# Designing a nanobody against a CcdB family protein

The target is a CcdB family protein: MKQGSIFRRPDNEEYPYFVIAQSGQLEDLNTRVIIPFVRWRPSLPGMSKINPGIMIDGERYILMTQLIQTVYLHELDENDFHSYRPEMRDIIVSAVDFLVTGS

The starting nanobody, numbered sequentially along its chain: EVQLVESGGGVVQPGGSLRLSCAASGFTFSSRAMYWYRQAAGIERELIASILRSGSTYYVKSVKGRFTISRDNSENTMYLQMNSLRAEDTGLYYCATRGENAPNFNGPLHWGQGTLVTVSS

Here is the predicted structure of the unmutated complex.
Amino acid sequence: MKQGSIFRRPDNEEYPYFVIAQSGQLEDLNTRVIIPFVRWRPSLPGMSKINPGIMIDGERYILMTQLIQTVYLHELDENDFHSYRPEMRDIIVSAVDFLVTGS
Amino acid sequence: EVQLVESGGGVVQPGGSLRLSCAASGFTFSSRAMYWYRQAAGIERELIASILRSGSTYYVKSVKGRFTISRDNSENTMYLQMNSLRAEDTGLYYCATRGENAPNFNGPLHWGQGTLVTVSS
């Protein structure tokens, strides 16, 4: 469960994916910090530094950094793994930095 | 509406076995993780076992090796096989699942009414 791993939430149509935000240096913890994605829609606010967009399977999703949360490792189902995206590290760091510092 | 109904509790001697069932309705059972919790007198409900959508299982240390969680998606039913029962296993046993709360992965739990297990010599 490394940073940048994207998982499905198959029973959640509004927030169908999340990403592991936690550093691999903390892999010994029995918890993981995650950030959900929302499916993009026109009613969402314009681009915010904490809500960057990415493409997943040809559709646009928005990282909801303010909805950062912790889950137990045993609640993550490896069969829900979608893809590993190492470029998410810089996206996550930038969004979390802005969430915490405003810069 | 989520409904969970536990059954199979009873009185058993130490070393005995029981099999609990949880009949589920009001949601897509096969798409949800399911949990067993127990509550002894005077303490909080505690997770004892879980089974994920894939069938992957988790057990707390005090029951690992003695209890087996399983699910039958065709019958919308979860089970807990409890072997080698001990007095400390006495308590009210609840099945649970999490709701479909949109942004929160760890949304609130829905509970059954519980089934009483008494292990007495």

Every structure and effect described here comes from computational prediction rather than measurement.

## Mutant 1

Would I regret ordering the nanobody with R53V, A102Y and N106R?

Probably; predicted binding gets far worse. In the starting design, our first incumbent, R53 forms a salt bridge with target D80, A102 makes a backbone hydrogen bond to target N12, and N106 bonds to the backbone of target T70. The mutant cannot be placed reliably, and no single replacement can be blamed.

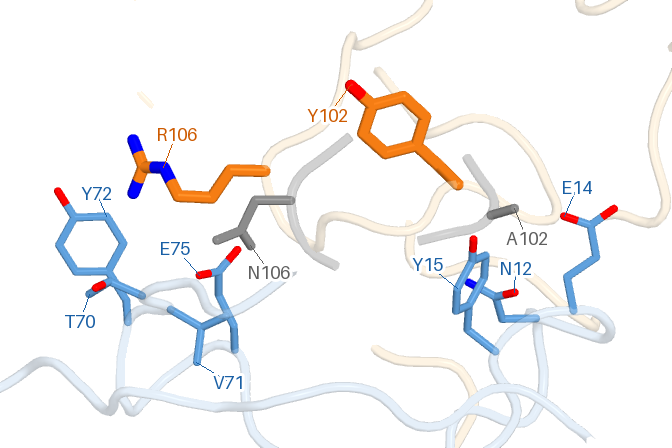
A102Y and N106R near target N12 and T70, with old side chains gray, new ones orange and target residues blue. Throughout, dashed lines are the polar contacts of just the one model drawn; the discussion ignores those that don't recur across predictions.

## Mutant 2

Can N104I out-bind the incumbent?

No, it is predicted to roughly tie. Isoleucine keeps the backbone hydrogen bond to target R9, suggesting that asparagine's amide is dispensable. Binder Y35 gains a hydrogen bond to target E75, without evident benefit.

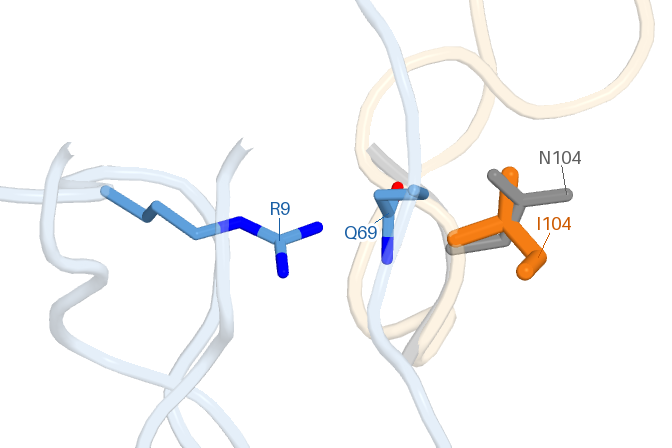
N104I beside target R9 and Q69.

## Mutant 3

Would A102L be expected to raise or lower binding?

Neither, most likely. Leucine retains the backbone hydrogen bond to target N12 and adds one to R9, but its larger side chain finds no new packing.

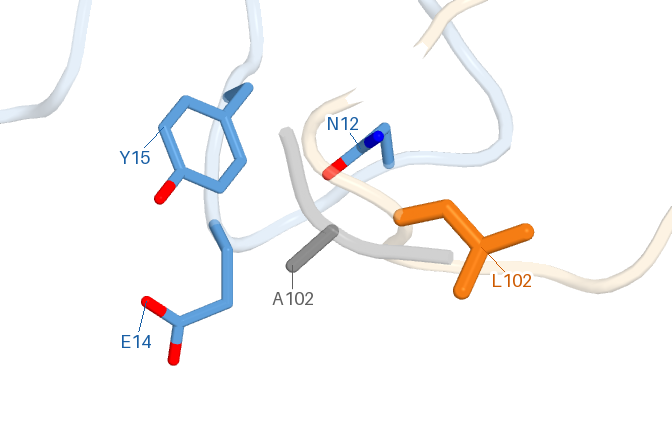
A102L with target N12, E14 and Y15.

## Mutant 4

Would N104D bind more weakly than the incumbent, or more strongly?

More weakly, by prediction. Asparagine makes a backbone bond to target R9, whereas aspartate leaves the binding mode uncertain. Since isoleucine is tolerated, the cost may lie in partly burying a negative charge, despite the nearby arginine.

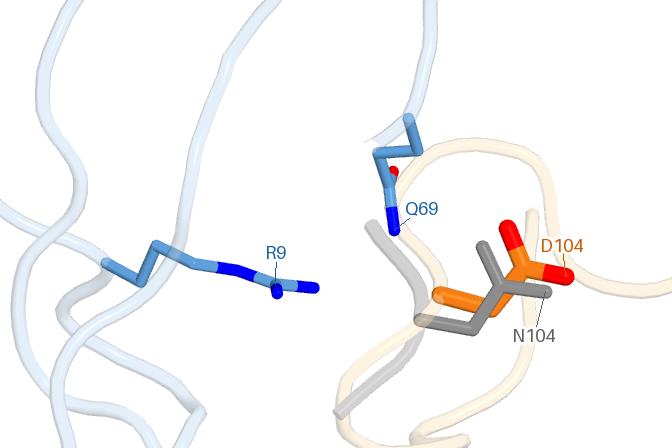
N104D beside target R9 and Q69.

## Mutant 5

How would you characterise binding with R32L, R98N and F105H?

Severely impaired in the model, with no dependable pose. Binder R32 and R98 normally form salt bridges with target D11 and E75, while F105 rests against target R9, F18, I34 and V71. Removing two positive charges could hurt, as could bringing a polar ring to a largely hydrophobic patch.

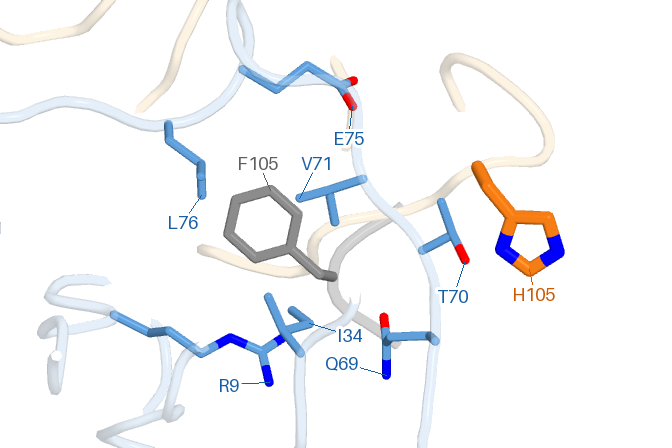
F105H, overlaid on the incumbent's pose, among target R9, I34 and V71.

## Mutant 6

What is the verdict on L52N: tighter, looser or the same?

Looser, the prediction says, and the placement becomes doubtful. Leucine lies against target E75 and D77. Even acidic residues offer nonpolar carbons, which polar asparagine may cover less well.

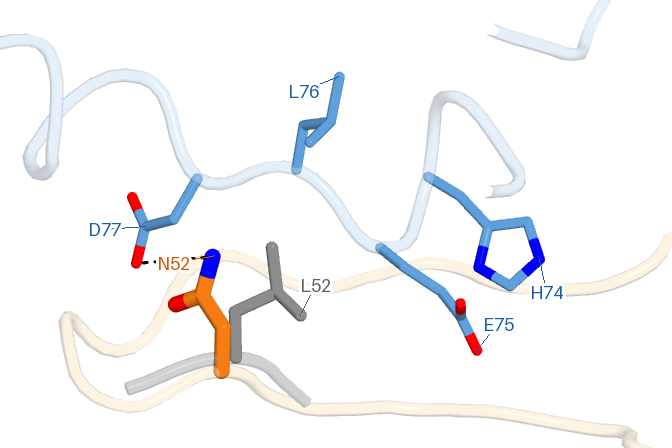
L52N near target E75 and D77.

## Mutant 7

Is R53L something I'd regret ordering?

Probably; computed binding falls sharply, and no convincing complex emerges. Arginine touches target P10 and pairs with D80. Leucine could supply hydrophobic contact but cannot form the salt bridge, which suggests that the charge matters.

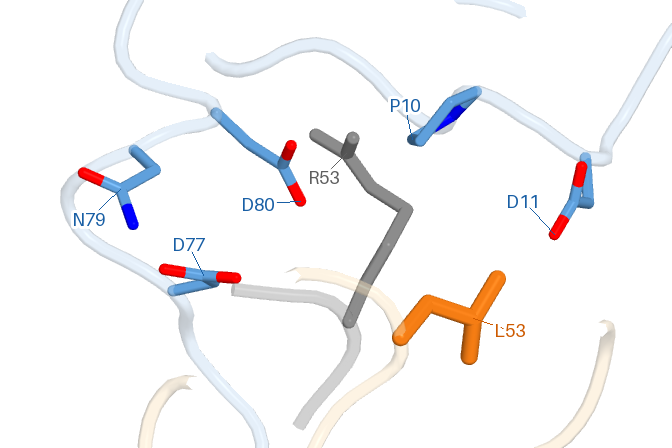
R53L with target P10 and D80.

## Mutant 8

Can G99E, P103A and N104I together out-bind the incumbent?

No, the prediction is about level. Position 99 makes no steady contact either way. A103 keeps proline's packing against target Y15 and backbone bond to Q69, but loses the bond to R9. I104 only grazes target R9 and Q69. The contacts do not explain why these losses cost so little.

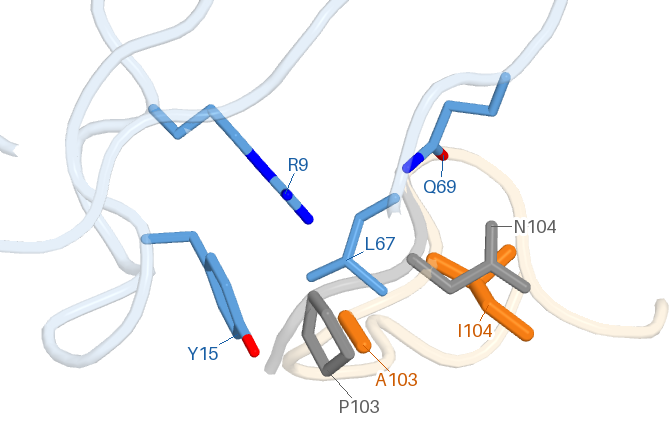
P103A and N104I near target R9, Y15 and Q69.

## Mutant 9

Would L52M, P103V and F105K be expected to raise or lower binding?

Lower it greatly, most likely, leaving no trustworthy pose. All three alter packing residues: L52 against target E75 and D77, P103 against target Y15, and F105 against the hydrophobic patch. Burying lysine's charge there is a plausible cause, though it is not isolated.

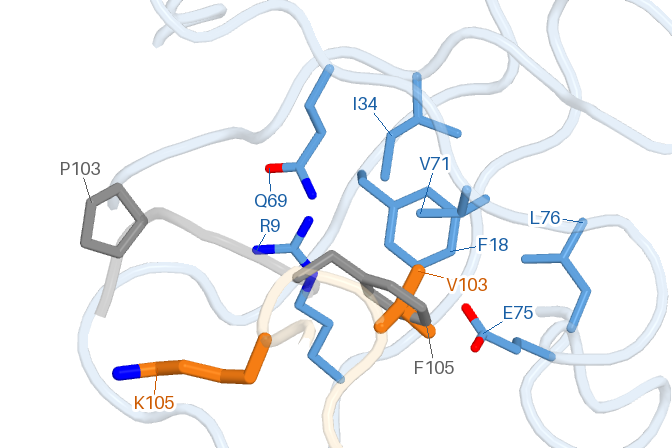
F105K and P103V with target R9, F18, I34 and V71.

## Mutant 10

Would R53Y bind more weakly or more strongly?

Much more weakly, in the prediction, with the orientation unresolved. Tyrosine can pack and donate a hydrogen bond, but like leucine it offers target D80 no positive partner.

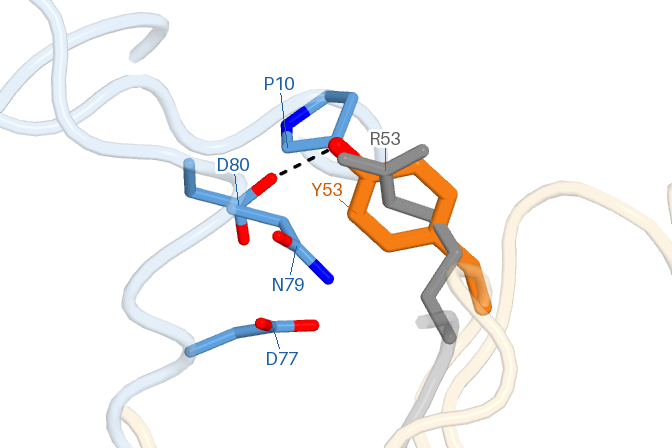
R53Y near target P10, N79 and D80.

## Mutant 11

How would you characterise binding with S31F, R53Q and Y58F?

Predicted binding is badly impaired, and the docking is uncertain. In the incumbent, S31 brushes target D11 and Y58 leans on target H74. Either replacement may contribute, but losing R53's salt bridge fits the results of mutants 7 and 10.

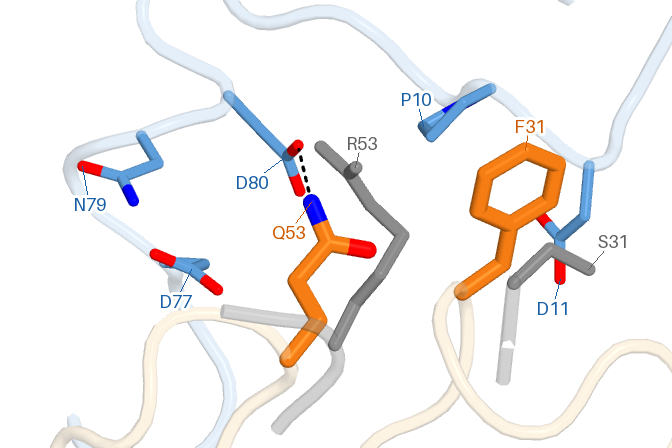
R53Q and S31F with target P10, D11 and D80.

## Mutant 12

What is the verdict on N104W: tighter, looser or the same?

Much tighter, by prediction, so this becomes the incumbent. Tryptophan preserves the backbone bond to target R9 and adds packing against L67 and Q69. Its broad ring probably covers surface that asparagine and isoleucine cannot reach. The gain comes despite binder A102 losing its backbone bond to target N12.

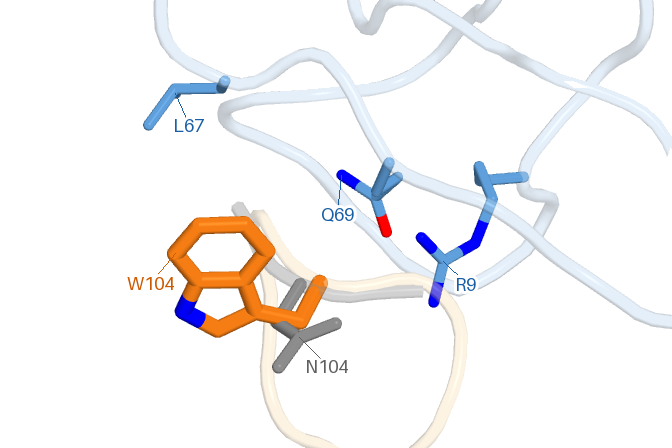
N104W beside target R9, L67 and Q69.

## Mutant 13

With W104 in place, would I regret ordering S50R, E100A and F105L?

Probably; modelled binding is far worse, without a credible pose. In the incumbent, S50 skims target H74, E100 has no steady partner, and F105 contacts target F18, I34, V71, E75 and L76. Arginine might crowd the interface, or leucine might shed packing; this mutant cannot separate the causes.

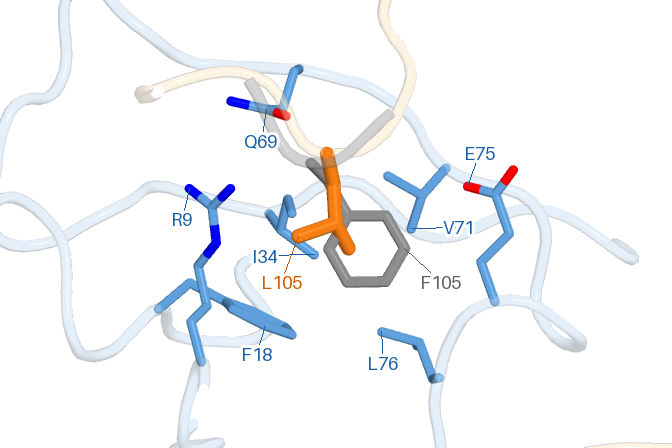
F105L among target F18, I34, V71 and L76.

## Mutant 14

Can F105R out-bind the incumbent?

No, it is predicted to fall far short, with no reliable placement. This lone replacement trades an aromatic ring for a charge beside target F18, I34 and V71, supporting the inference that this patch needs a nonpolar partner.

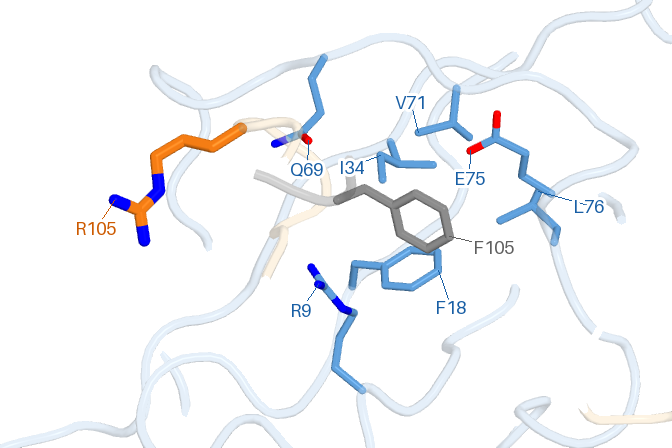
F105R, overlaid on the incumbent's pose, among target F18, I34 and V71.

## Mutant 15

Would F29I, E100P and W104A be expected to raise or lower binding?

Lower it steeply, most likely. Position 29 still has no steady contact, and P100 only grazes target D11. A104 gives up tryptophan's packing against target L67 and Q69 and its backbone bond to R9. That is the likeliest cause, although the other replacements could disturb the loops.

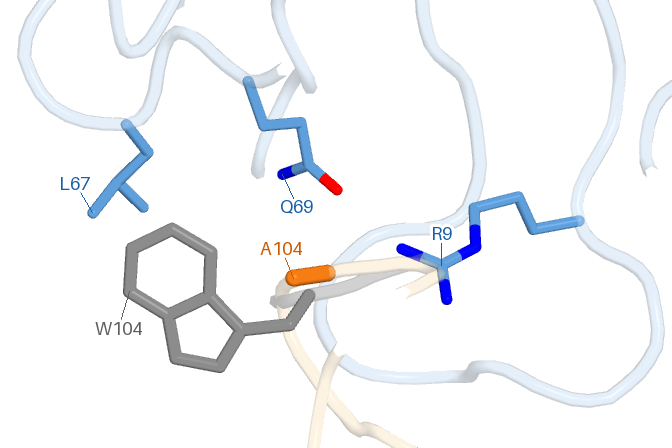
W104A beside target R9, L67 and Q69.

## Mutant 16

Would G99V, A102S and F105L together bind more weakly or more strongly?

More strongly, by prediction, and all three join W104 in the new incumbent. V99, like glycine, has no steady contact. S102 makes backbone bonds to target R9 and N12, where alanine had only glancing contacts. L105 keeps target F18, I34 and V71 and the backbone bond to Q69, trading E75 and L76 for R9.

Elsewhere, binder R32 gains a salt bridge to target D11, while binder R53 and N101 bond to the backbones of target N79 and E13, respectively. The loops may settle better, but no one replacement earns the credit. Leucine is evidently acceptable at 105 in this company, despite mutant 13.

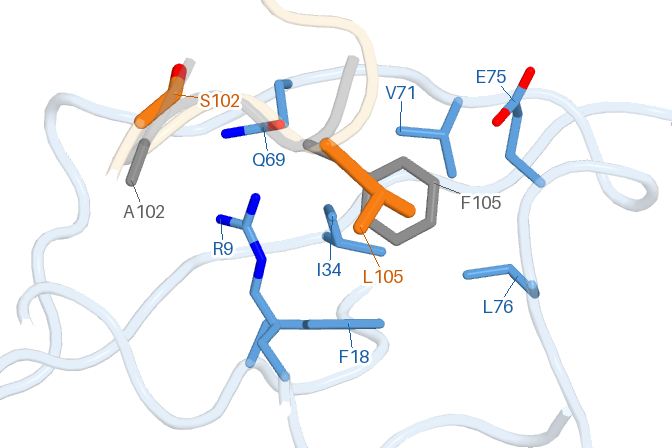
F105L and A102S with target R9, F18, I34 and V71.

## Mutant 17

How would you characterise binding with S54L?

Heavily impaired, according to the model. Leucine still touches target N79 but loses both of serine's hydrogen bonds to D77. Binder R53 also loses its bonds to target D77 and N79, and binder Y35 its bond to target E75. A small hydroxyl side chain seems to support this whole network.

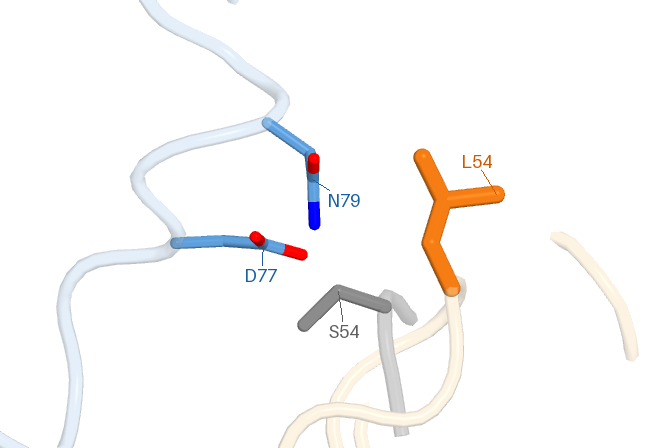
S54L beside target D77 and N79.

## Mutant 18

What is the verdict on S31R, S102Y and L105D: tighter, looser or the same?

Far looser in the prediction, with no settled pose. Aspartate brings charge to leucine's hydrophobic patch, a likely penalty given F105R. Tyrosine might also disrupt S102's backbone bonds to target R9 and N12, while arginine's effect near target D11 is unknown.

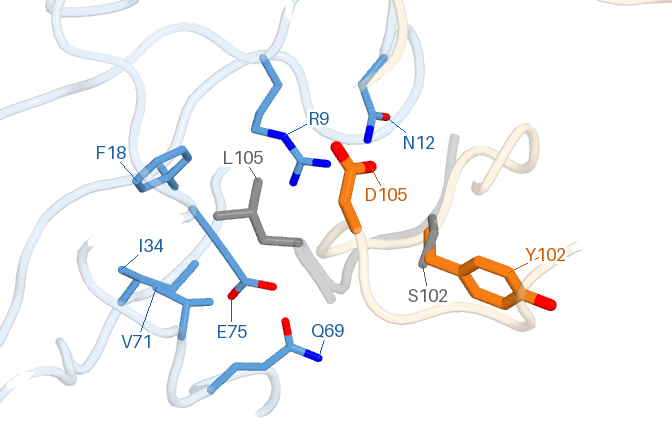
L105D and S102Y with target N12, F18, I34 and V71.

## What the target wants

The best design is mutant 16, carrying G99V, A102S, N104W and F105L, and it is predicted to bind far better than the start: EVQLVESGGGVVQPGGSLRLSCAASGFTFSSRAMYWYRQAAGIERELIASILRSGSTYYVKSVKGRFTISRDNSENTMYLQMNSLRAEDTGLYYCATRVENSPWLNGPLHWGQGTLVTVSS

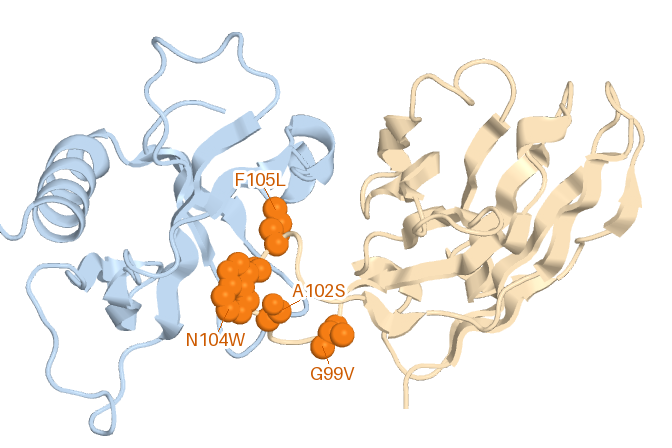
The final complex, with the target pale blue, the binder pale orange and side chains that differ from the start as orange spheres.

The predictions favor a binder whose CDR3 presents a large aromatic at 104, against target L67 and Q69, and a hydrophobic residue at 105, against target F18, I34 and V71. Phenylalanine serves at 105, as does leucine alongside V99 and S102. Binder positions 102 and 103 make backbone bonds and tolerate some side-chain variation.

In CDR2, they favor leucine at 52, arginine at 53 for target D80, and a small hydrogen-bonding serine at 54 for target D77. Binder R32 and R98 pair with target D11 and E75, though neither is tested alone.

The predictions argue against charge at 105, aspartate at 104, asparagine at 52, a bulky hydrophobic residue at 54, and giving up the arginine at 53.